# Fitting a minibinder to the C-terminal helices of a short-chain dehydrogenase

An arginine near the C terminus of the target, a short-chain dehydrogenase, stands out beside a largely hydrophobic helical surface. It forms a salt bridge with an 89-residue minibinder, which covers the site mainly with helices 1 and 4. All structures and binding outcomes here come from computation, and none has been measured.

Target sequence: MALSTEQAATESRKSILITGCSSGIGAAAARGLRARGWRVFASCRSEEDCARLRTEGFESPRLDYADEASMKAALAEVLATTGGTLDALYNNGAYAVPGALEDLPTGALREIFEVNLFGWHTLTRMVIPVMRAQGHGRIINCSSVLGLVPMPWRGAYVSTKHALEGLTDVLRIEMSDTPIKVILVEPGPITSKIRANSVPHFERWVNWQDSPRRAQYEGSLRKRLYAAPQEDTFELPASAVTEKLIRALESDHPAPRYYVTTPTHIMGTLRRLLPSRLLDWIIERTR

Starting binder: QSAPERIADVLAAAIQIISKAEAGDDSGDRDDQIAATKKAIENVEALIDAVENDPAVSGLFDEENKFRFLVLLIEILGSLEEIYWDLTH

Structure prediction before any mutation:
């Protein structure tokens, strides 16, 4: 009957499934939570990245939000390993398509919604029955300050994050009669990790050359998009996001949302207090 | 410059300074950073006064939102003062 001490400790650890762990916020969360004694399932979209994380000692199921079969398989692997439980889900994997909305084909908008919103919803729906059966659970969605305020050139990403804010807020209210906690983490105004990964999406979808905004693309957006790493925008340290995630996971009474950090708190508060025109002027002046 | 445009200028400058400090970004000339932070403090202080005493500014808010905005401005001011202290010590 007796489990080994290692097996018993492993089975008693709180478990978390994290998406988008190949780099950035997700990778930092995986490392930070493992260091705190969590059993981390650090998933990635590509098998190559999963194999790399396994060499680092992570359990890393492949999970692609655009591929429902991959989500089912990843969750099945997690549940087989834990004996049917999952203490937390951290939805994090997303991408961006920069460009003016008038230059964004509808197909590009449909495609980003499949990954940044619909896949998150699908995975969440798969996880809720598990958490109901076990009588507890936490679902954390990594949104953005761009789920609270708009930003020129970022309309596709902004749209998915605003929709995520609405979906998550509704889900939190609906789940309030259950032991399941639903929480937002909203990283600050500068998320430069997405910029480099958005280059292929921009090139695939955005015909900037024929745009009435061609001069603006050449003089602004494309300069920033293709800039060398030393032309920095402000970046939040990944540890700051991980610190808020830990509070969301380990507090007995987690807040509905965690701003990461002071600038996001300021912008979120201003969004609630200011007329739209004034907020527009602030945003124009910060970019 | 209209009152809303002035408010936007003051808040944008303050947010940029706070964002840079929180990211640990020490790029740029330190003397320029000190001067910009000192100016942002002065401008936020003037905005606090204008919210209370200038109808062109106070008229943008109902009483509840005016009070909440003042509370936010005081928080912003505190953050800028901490940054200024760190830059000068």
């Amino acid at each position: 009957m007796a489990l080994s001490t290692e097996q018993a400790a492993t089975e008693s650890r709180k478990s978390i499934l994290i998406t988008g762990c190949s780099s950035g916020i997700g990778a930092a969360a995986a490392r930070g939570l493992r260091a705190r004694g969590w059993r981390v399932f650090a998933s990635c979209r590509s098998e190559e990245d999963c194999a790399r994380l396994r060499t680092e000692g992570f359990e890393s199921p492949r999970l692609d939000y655009a591929d429902e079969a991959s989500m089912k398989a990843a969750l099945a692997e997690v549940l087989a390993t834990t004996g049917g439980t999952l203490d937390a889900l951290y939805n994090n994997g997303a991408y961006a398509v920069p460009g003016a909305l008038e230059d964004l084909p509808t197909g590009a908008l449909r495609e980003i919604f499949e990954v940044n919103l619909f896949g998150w919803h699908t995975l969440t729906r798969m996880v809720i029955p598990v958490m109901r059966a076990q009588g507890h659970g936490r679902i954390i969605n990594c949104s953005s300050v761009l789920g609270l305020v708009p930003m020129p050139w970022r309309g596709a990403y902004v749209s998915t994050k605003h929709a995520l804010e609405g979906l998550t807020d509704v889900l939190r209210i609906e789940m309030s009669d259950t032991p399941i906690k639903v929480i937002l983490v909203e990283p600050g105004p500068i998320t430069s990790k997405i910029r480099a990964n958005s280059v292929p999406h921009f090139e695939r979808w955005v015909n900037w050359q024929d745009s009435p905004r061609r001069a603006q693309y050449e003089g602004s957006l494309r300069k920033r998009l293709y800039a060398a790493p030393q032309e920095d925008t402000f970046e939040l340290p990944a540890s700051a996001v991980t610190e808020k995630l830990i509070r969301a996971l380990e507090s007995d009474h987690p807040a509905p949302r965690y701003y990461v950090t002071t600038p996001t708190h300021i912008m979120g508060t201003l969004r609630r207090l200011l007329p739209s025109r004034l907020l527009d002027w602030i945003i124009e002046r910060t970019r | 410059q209209s009152a809303p445009e002035r408010i936007a200028d003051v808040l944008a400058a303050a947010i940029q300074i706070i964002s840079k400090a929180e990211a640990g970004d020490d790029s740029g000339d330190r003397d320029d950073q000190i001067a910009a932070t000192k100016k942002a403090i002065e401008n936020v202080e003037a905005l606090i006064d204008a919210v209370e005493n200038d109808p062109a500014v106070s008229g943008l808010f109902d009483e509840e939102n005016k009070f909440r905005f003042l509370v936010l401005l005081i928080e912003i001011l505190g953050s800028l003062e901490e940054i200024y202290w760190d830059l000068t010590h």

Each candidate is made from and compared with the baseline, the best design so far.

## Helix 1 beside target R285

The first candidate carries A12Y on binder helix 1, where the alanine rests against target R285. With this replacement, predicted affinity for the target drops sharply. No reliable pose emerges, so the tyrosine's contacts are unknown. A plausible reading is that the helix lies too close to the target here to admit an aromatic ring.

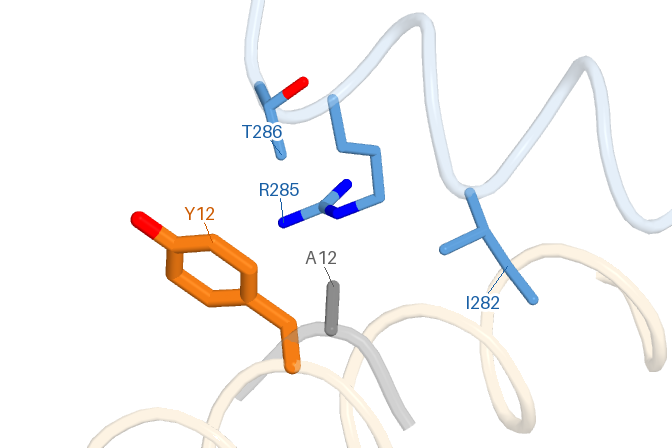
A12Y, with the old side chain in gray, the new one in orange, and target I282, R285 and T286 in blue. Throughout, dashed lines are the polar contacts of just the one model drawn; some don't hold up in repeat predictions, and the text doesn't count them.

D9L replaces the helix 1 aspartate that makes the salt bridge with target R285. Modelled binding with D9L worsens greatly, and the binder cannot be placed with confidence. Leucine has no charge to pair with the arginine, so the loss of that pairing is the likely cause.

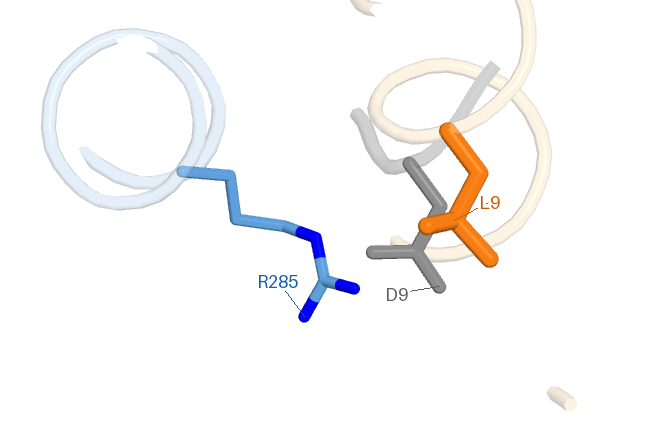
D9L in the binder, beside target R285.

## Helix 4 beside target L273

R68I changes an arginine on binder helix 4 that leans on target L273. In the prediction, the R68I variant seems to bind less strongly than the baseline. Its pose is too uncertain to show why. Although isoleucine is hydrophobic, its short, branched side chain may lack the reach and flexibility of arginine. The starting design remains the baseline.

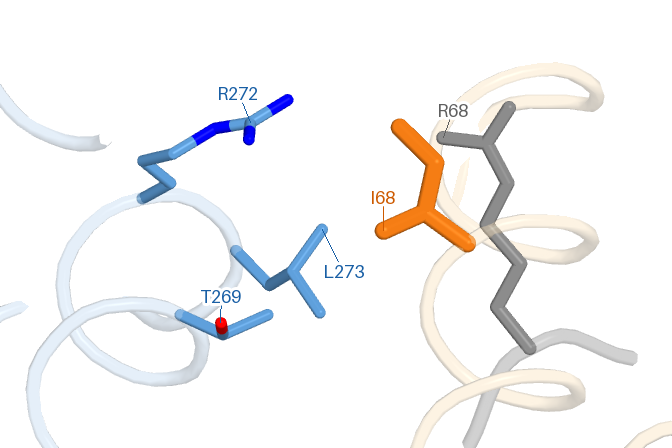
R68I in the binder, with target T269, R272 and L273.

## Along the contact face of helix 1

Q16K replaces a binder glutamine that only grazes target F234, R285 and T286. The prediction for Q16K: likely a better binder than the baseline. The lysine donates a hydrogen bond to the backbone of R285 and lies against T286, which binder I15 now also reaches. Its length probably helps it deliver an amino group to a carbonyl at the end of the target helix. Q16K is carried forward.

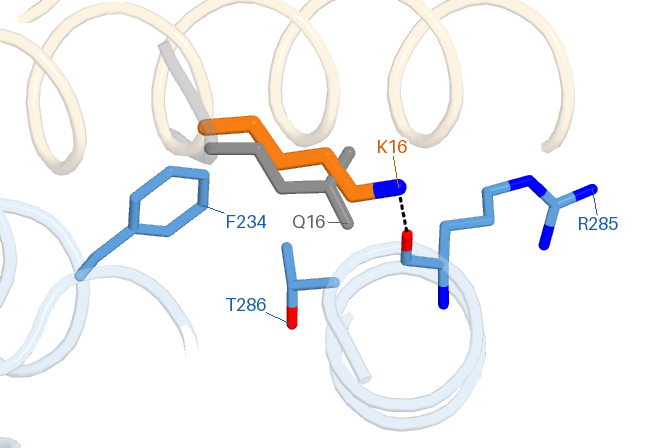
Q16K in the binder, with target F234, R285 and T286.

A12H puts histidine in place of the binder alanine that touches target R285. With this change, affinity is expected to fall steeply. Again there is no dependable pose. Histidine and tyrosine differ in chemistry but both far exceed alanine in size, which suggests that position 12 has little room.

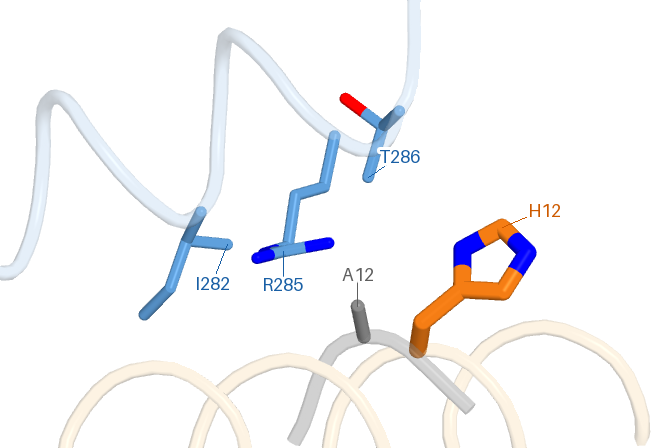
A12H in the binder, with target I282, R285 and T286.

E22D shortens an acidic side chain at the far end of binder helix 1. The glutamate hydrogen bonds to target T261 and T262, including the backbone of T262, and rests against that residue. Computed binding with E22D improves. The aspartate keeps a hydrogen bond to T261 and sits against T261 and P263, while binder I18 gains contact with target I266 and binder S19 with target P263. The shorter acid may let the helix settle more snugly, outweighing the lost hydrogen bonds. E22D joins Q16K in the baseline.

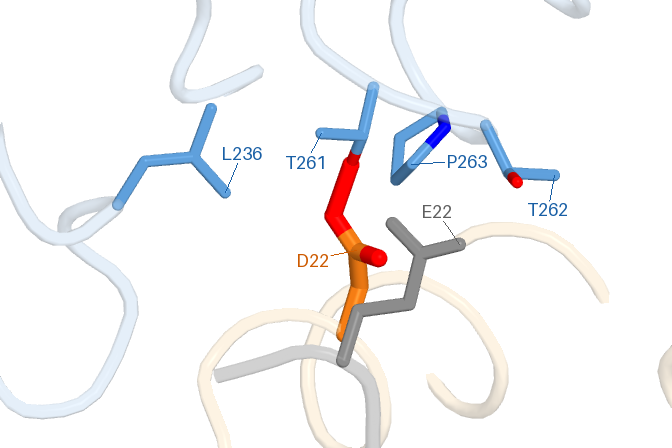
E22D in the binder, with target L236, T261, T262 and P263.

A8V enlarges a binder alanine nestled among target W281, I282 and R285. The A8V variant appears, as modelled, to bind less strongly than the baseline. Valine keeps those neighbours and adds target L278, but the pose shifts. Binder P4 moves from W281 to L278, while binder I7 and F69 lose target L278 and L274, respectively. The extra methyl groups probably wedge the binder out of its fit.

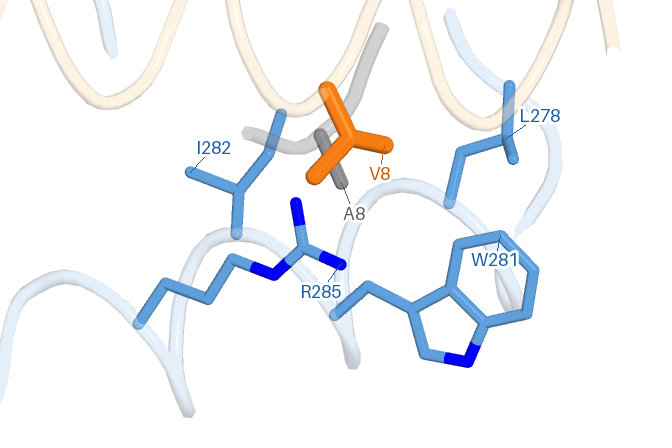
A8V in the binder, with target L278, W281, I282 and R285.

D22F replaces the binder aspartate that hydrogen bonds to target T261 and contacts P263. The forecast for D22F: likely a far poorer binder than the baseline. The ring touches target T261, T262 and P263 but cannot keep the hydrogen bond. Binder I15 gains target M267, whereas binder I18 and F69 lose target T262 and L274, respectively. Nonpolar bulk seems a poor substitute for a small acid beside threonine hydroxyls.

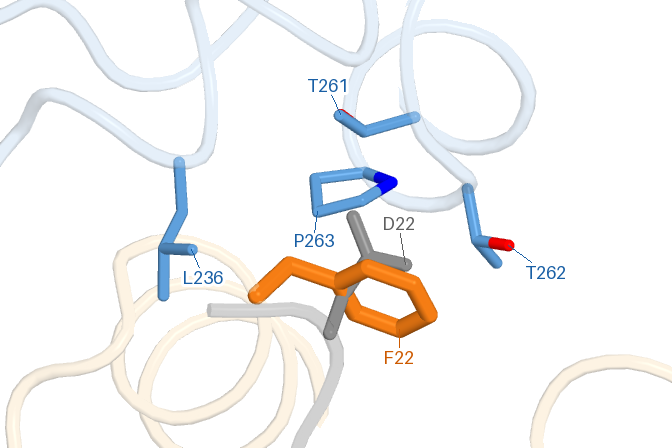
D22F in the binder, with target L236, T261, T262 and P263.

## The edges of the interface

The next candidate combines P4E and N65K. Binder P4, early in helix 1, touches target W281, and binder N65, on helix 4, touches target L273. With both replacements, predicted affinity increases. E4 still lies against W281, while K65 only brushes target R272 and L273. Binder R68 comes near the like charge of R272, and binder F69 loses target L274, so the contacts do not explain the gain. Neither replacement can be credited alone, and both enter the baseline.

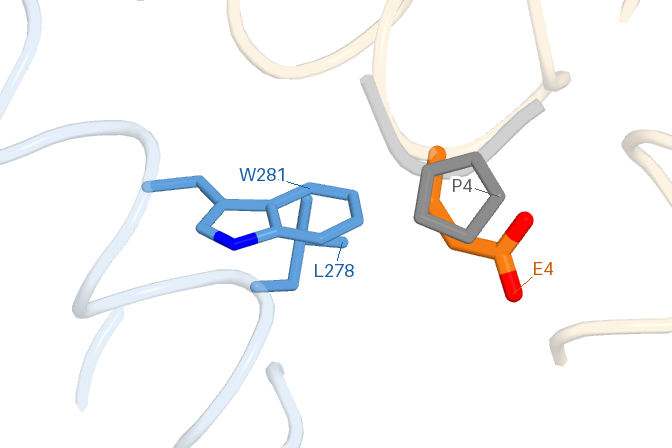
P4E in the binder, with target L278 and W281.

D22E restores the starting glutamate in place of the binder aspartate that engages target T261 and P263. Predicted binding with D22E worsens. The glutamate hydrogen bonds to the side chain and backbone of target T262 and contacts P263, but the bond to T261 is gone. Aspartate is thus preferred in both backgrounds, probably because its length better suits the gap. D22 stays.

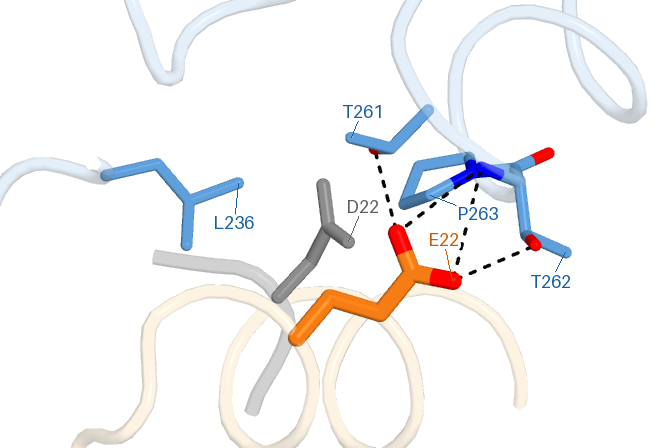
D22E in the binder, with target L236, T261, T262 and P263.

## The middle of helix 4

L72Y replaces a binder leucine seated against target I266, T269 and L270. The L72Y variant seems, by computation, to bind far less strongly than the baseline. The pose shifts, leaving tyrosine against target H265 and T269. Binder F67, R68 and I74 pick up target M151, F234 and Y259, respectively, but binder D22 loses its hydrogen bond to T261 and binder I18 leaves target T262. The larger, hydroxyl-tipped ring probably cannot fit the hydrophobic patch that leucine occupies.

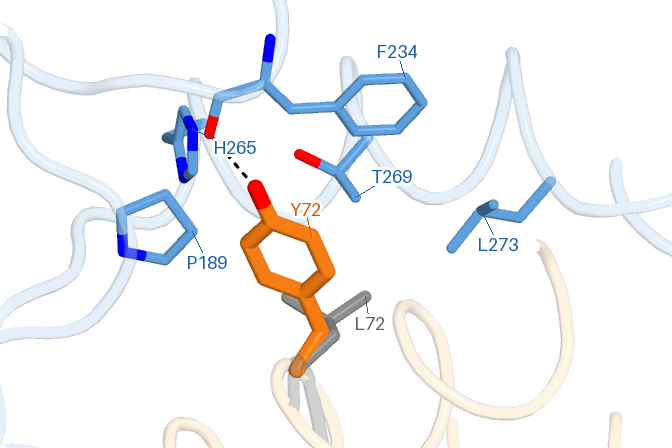
L72Y, with the old binder laid onto the new pose, beside target P189, F234, H265, T269 and L273.

## Positions off the contact face

R6W changes an arginine on binder helix 1 that has no consistent contact with the target. The prediction for R6W: likely a better binder than the baseline. Tryptophan makes no lasting contact either, so the interface offers no explanation, although an effect on the binder's own fold is possible. R6W is carried forward.

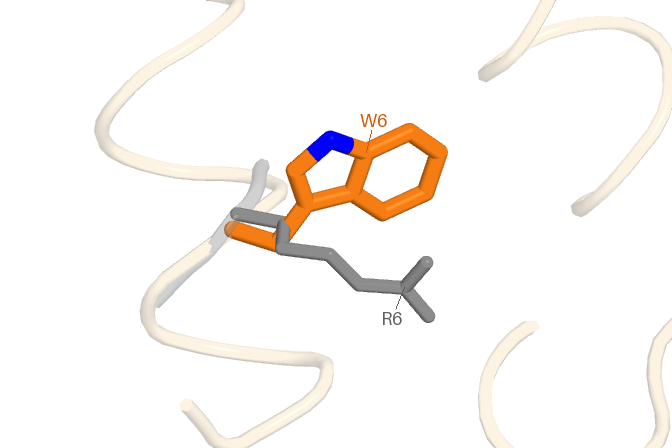
R6W in the binder, with no target residue close enough to draw.

F67Y adds a hydroxyl to a phenylalanine on binder helix 4 that does not regularly meet the target. With this replacement, affinity is expected to stay about the same. The tyrosine also finds no steady partner, which probably explains the indifference. The baseline keeps F67.

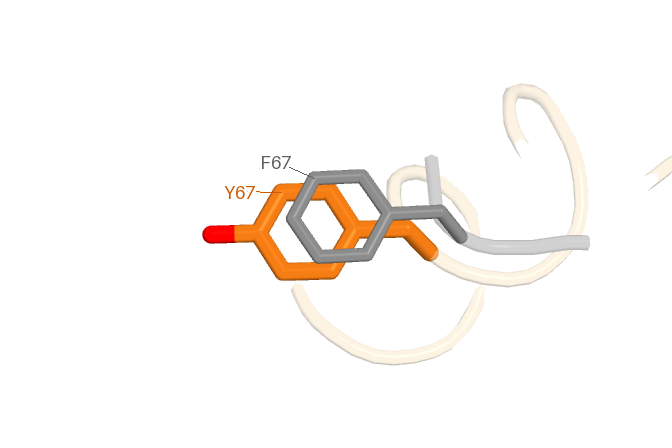
F67Y in the binder, with no target residue near enough to show.

E45Q removes a charge from binder helix 2, at a position with no persistent target contact. Modelled binding with E45Q holds roughly level. Glutamine likewise stays out of the interface, suggesting that this charge matters little to the target. The baseline keeps E45.

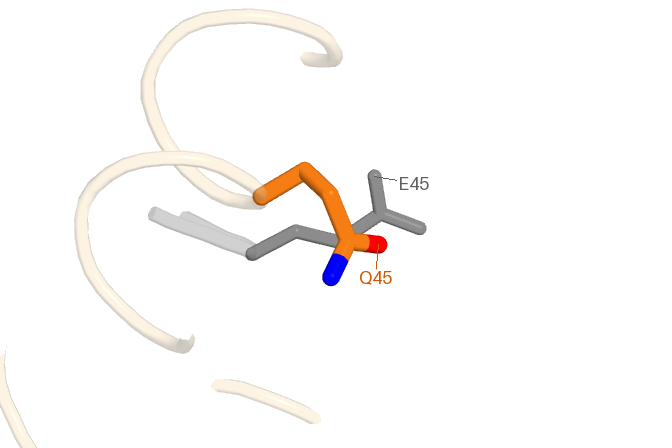
E45Q in the binder, with no target residue within drawing range.

## Helix 1 beside target T261

D22L replaces the binder aspartate that hydrogen bonds to target T261 and rests on P263. The D22L variant is predicted to bind far less strongly than the baseline. Leucine touches target T262 and P263 without a hydrogen bond, and binder I15, I18 and S19 lose target M267, I266 and P263, respectively. Since leucine branches much as aspartate does, the result suggests that polarity matters here as well as length.

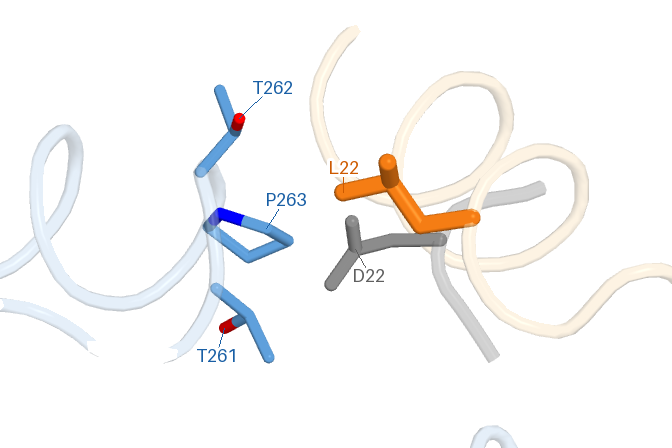
D22L in the binder, with target T261, T262 and P263.

## The whole interface

The best design carries P4E, R6W, Q16K, E22D and N65K. It is predicted to bind far better than the start, and its interface is modelled with confidence.

Best binder: QSAEEWIADVLAAAIKIISKADAGDDSGDRDDQIAATKKAIENVEALIDAVENDPAVSGLFDEEKKFRFLVLLIEILGSLEEIYWDLTH

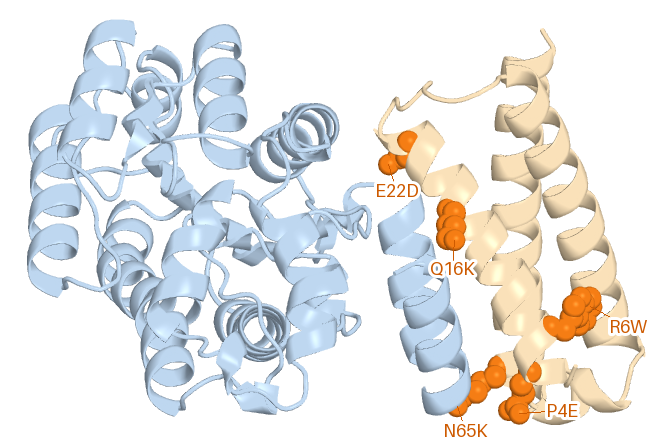
The final complex, with the target in pale blue, the binder in pale orange, and side chains that differ from the start as orange spheres.

The predictions favor a hydrophobic centre with polar anchors at its margins. Binder I7, L11, I15 and I18 on helix 1, loop residue F61, and F69, L72 and I76 on helix 4 cover the target surface around I266, L270, L274, L278 and I282. Of these, only position 72 is varied, and it favors leucine over tyrosine.

Around target R285, the preferred binder has an aspartate at 9 for the salt bridge, a lysine at 16 to reach the backbone, and alanines at 8 and 12. Beside target T261, position 22 favors a short, hydrogen-bonding acid, with aspartate ahead of glutamate and far ahead of leucine or phenylalanine. Arginine suits position 68 better than isoleucine. Binder W6 and the pairing of E4 with K65 are also favored, for reasons the contacts leave open. The predictions argue against adding bulk at 8, 12 or 72, and against trading the acids at 9 and 22 for hydrophobic side chains.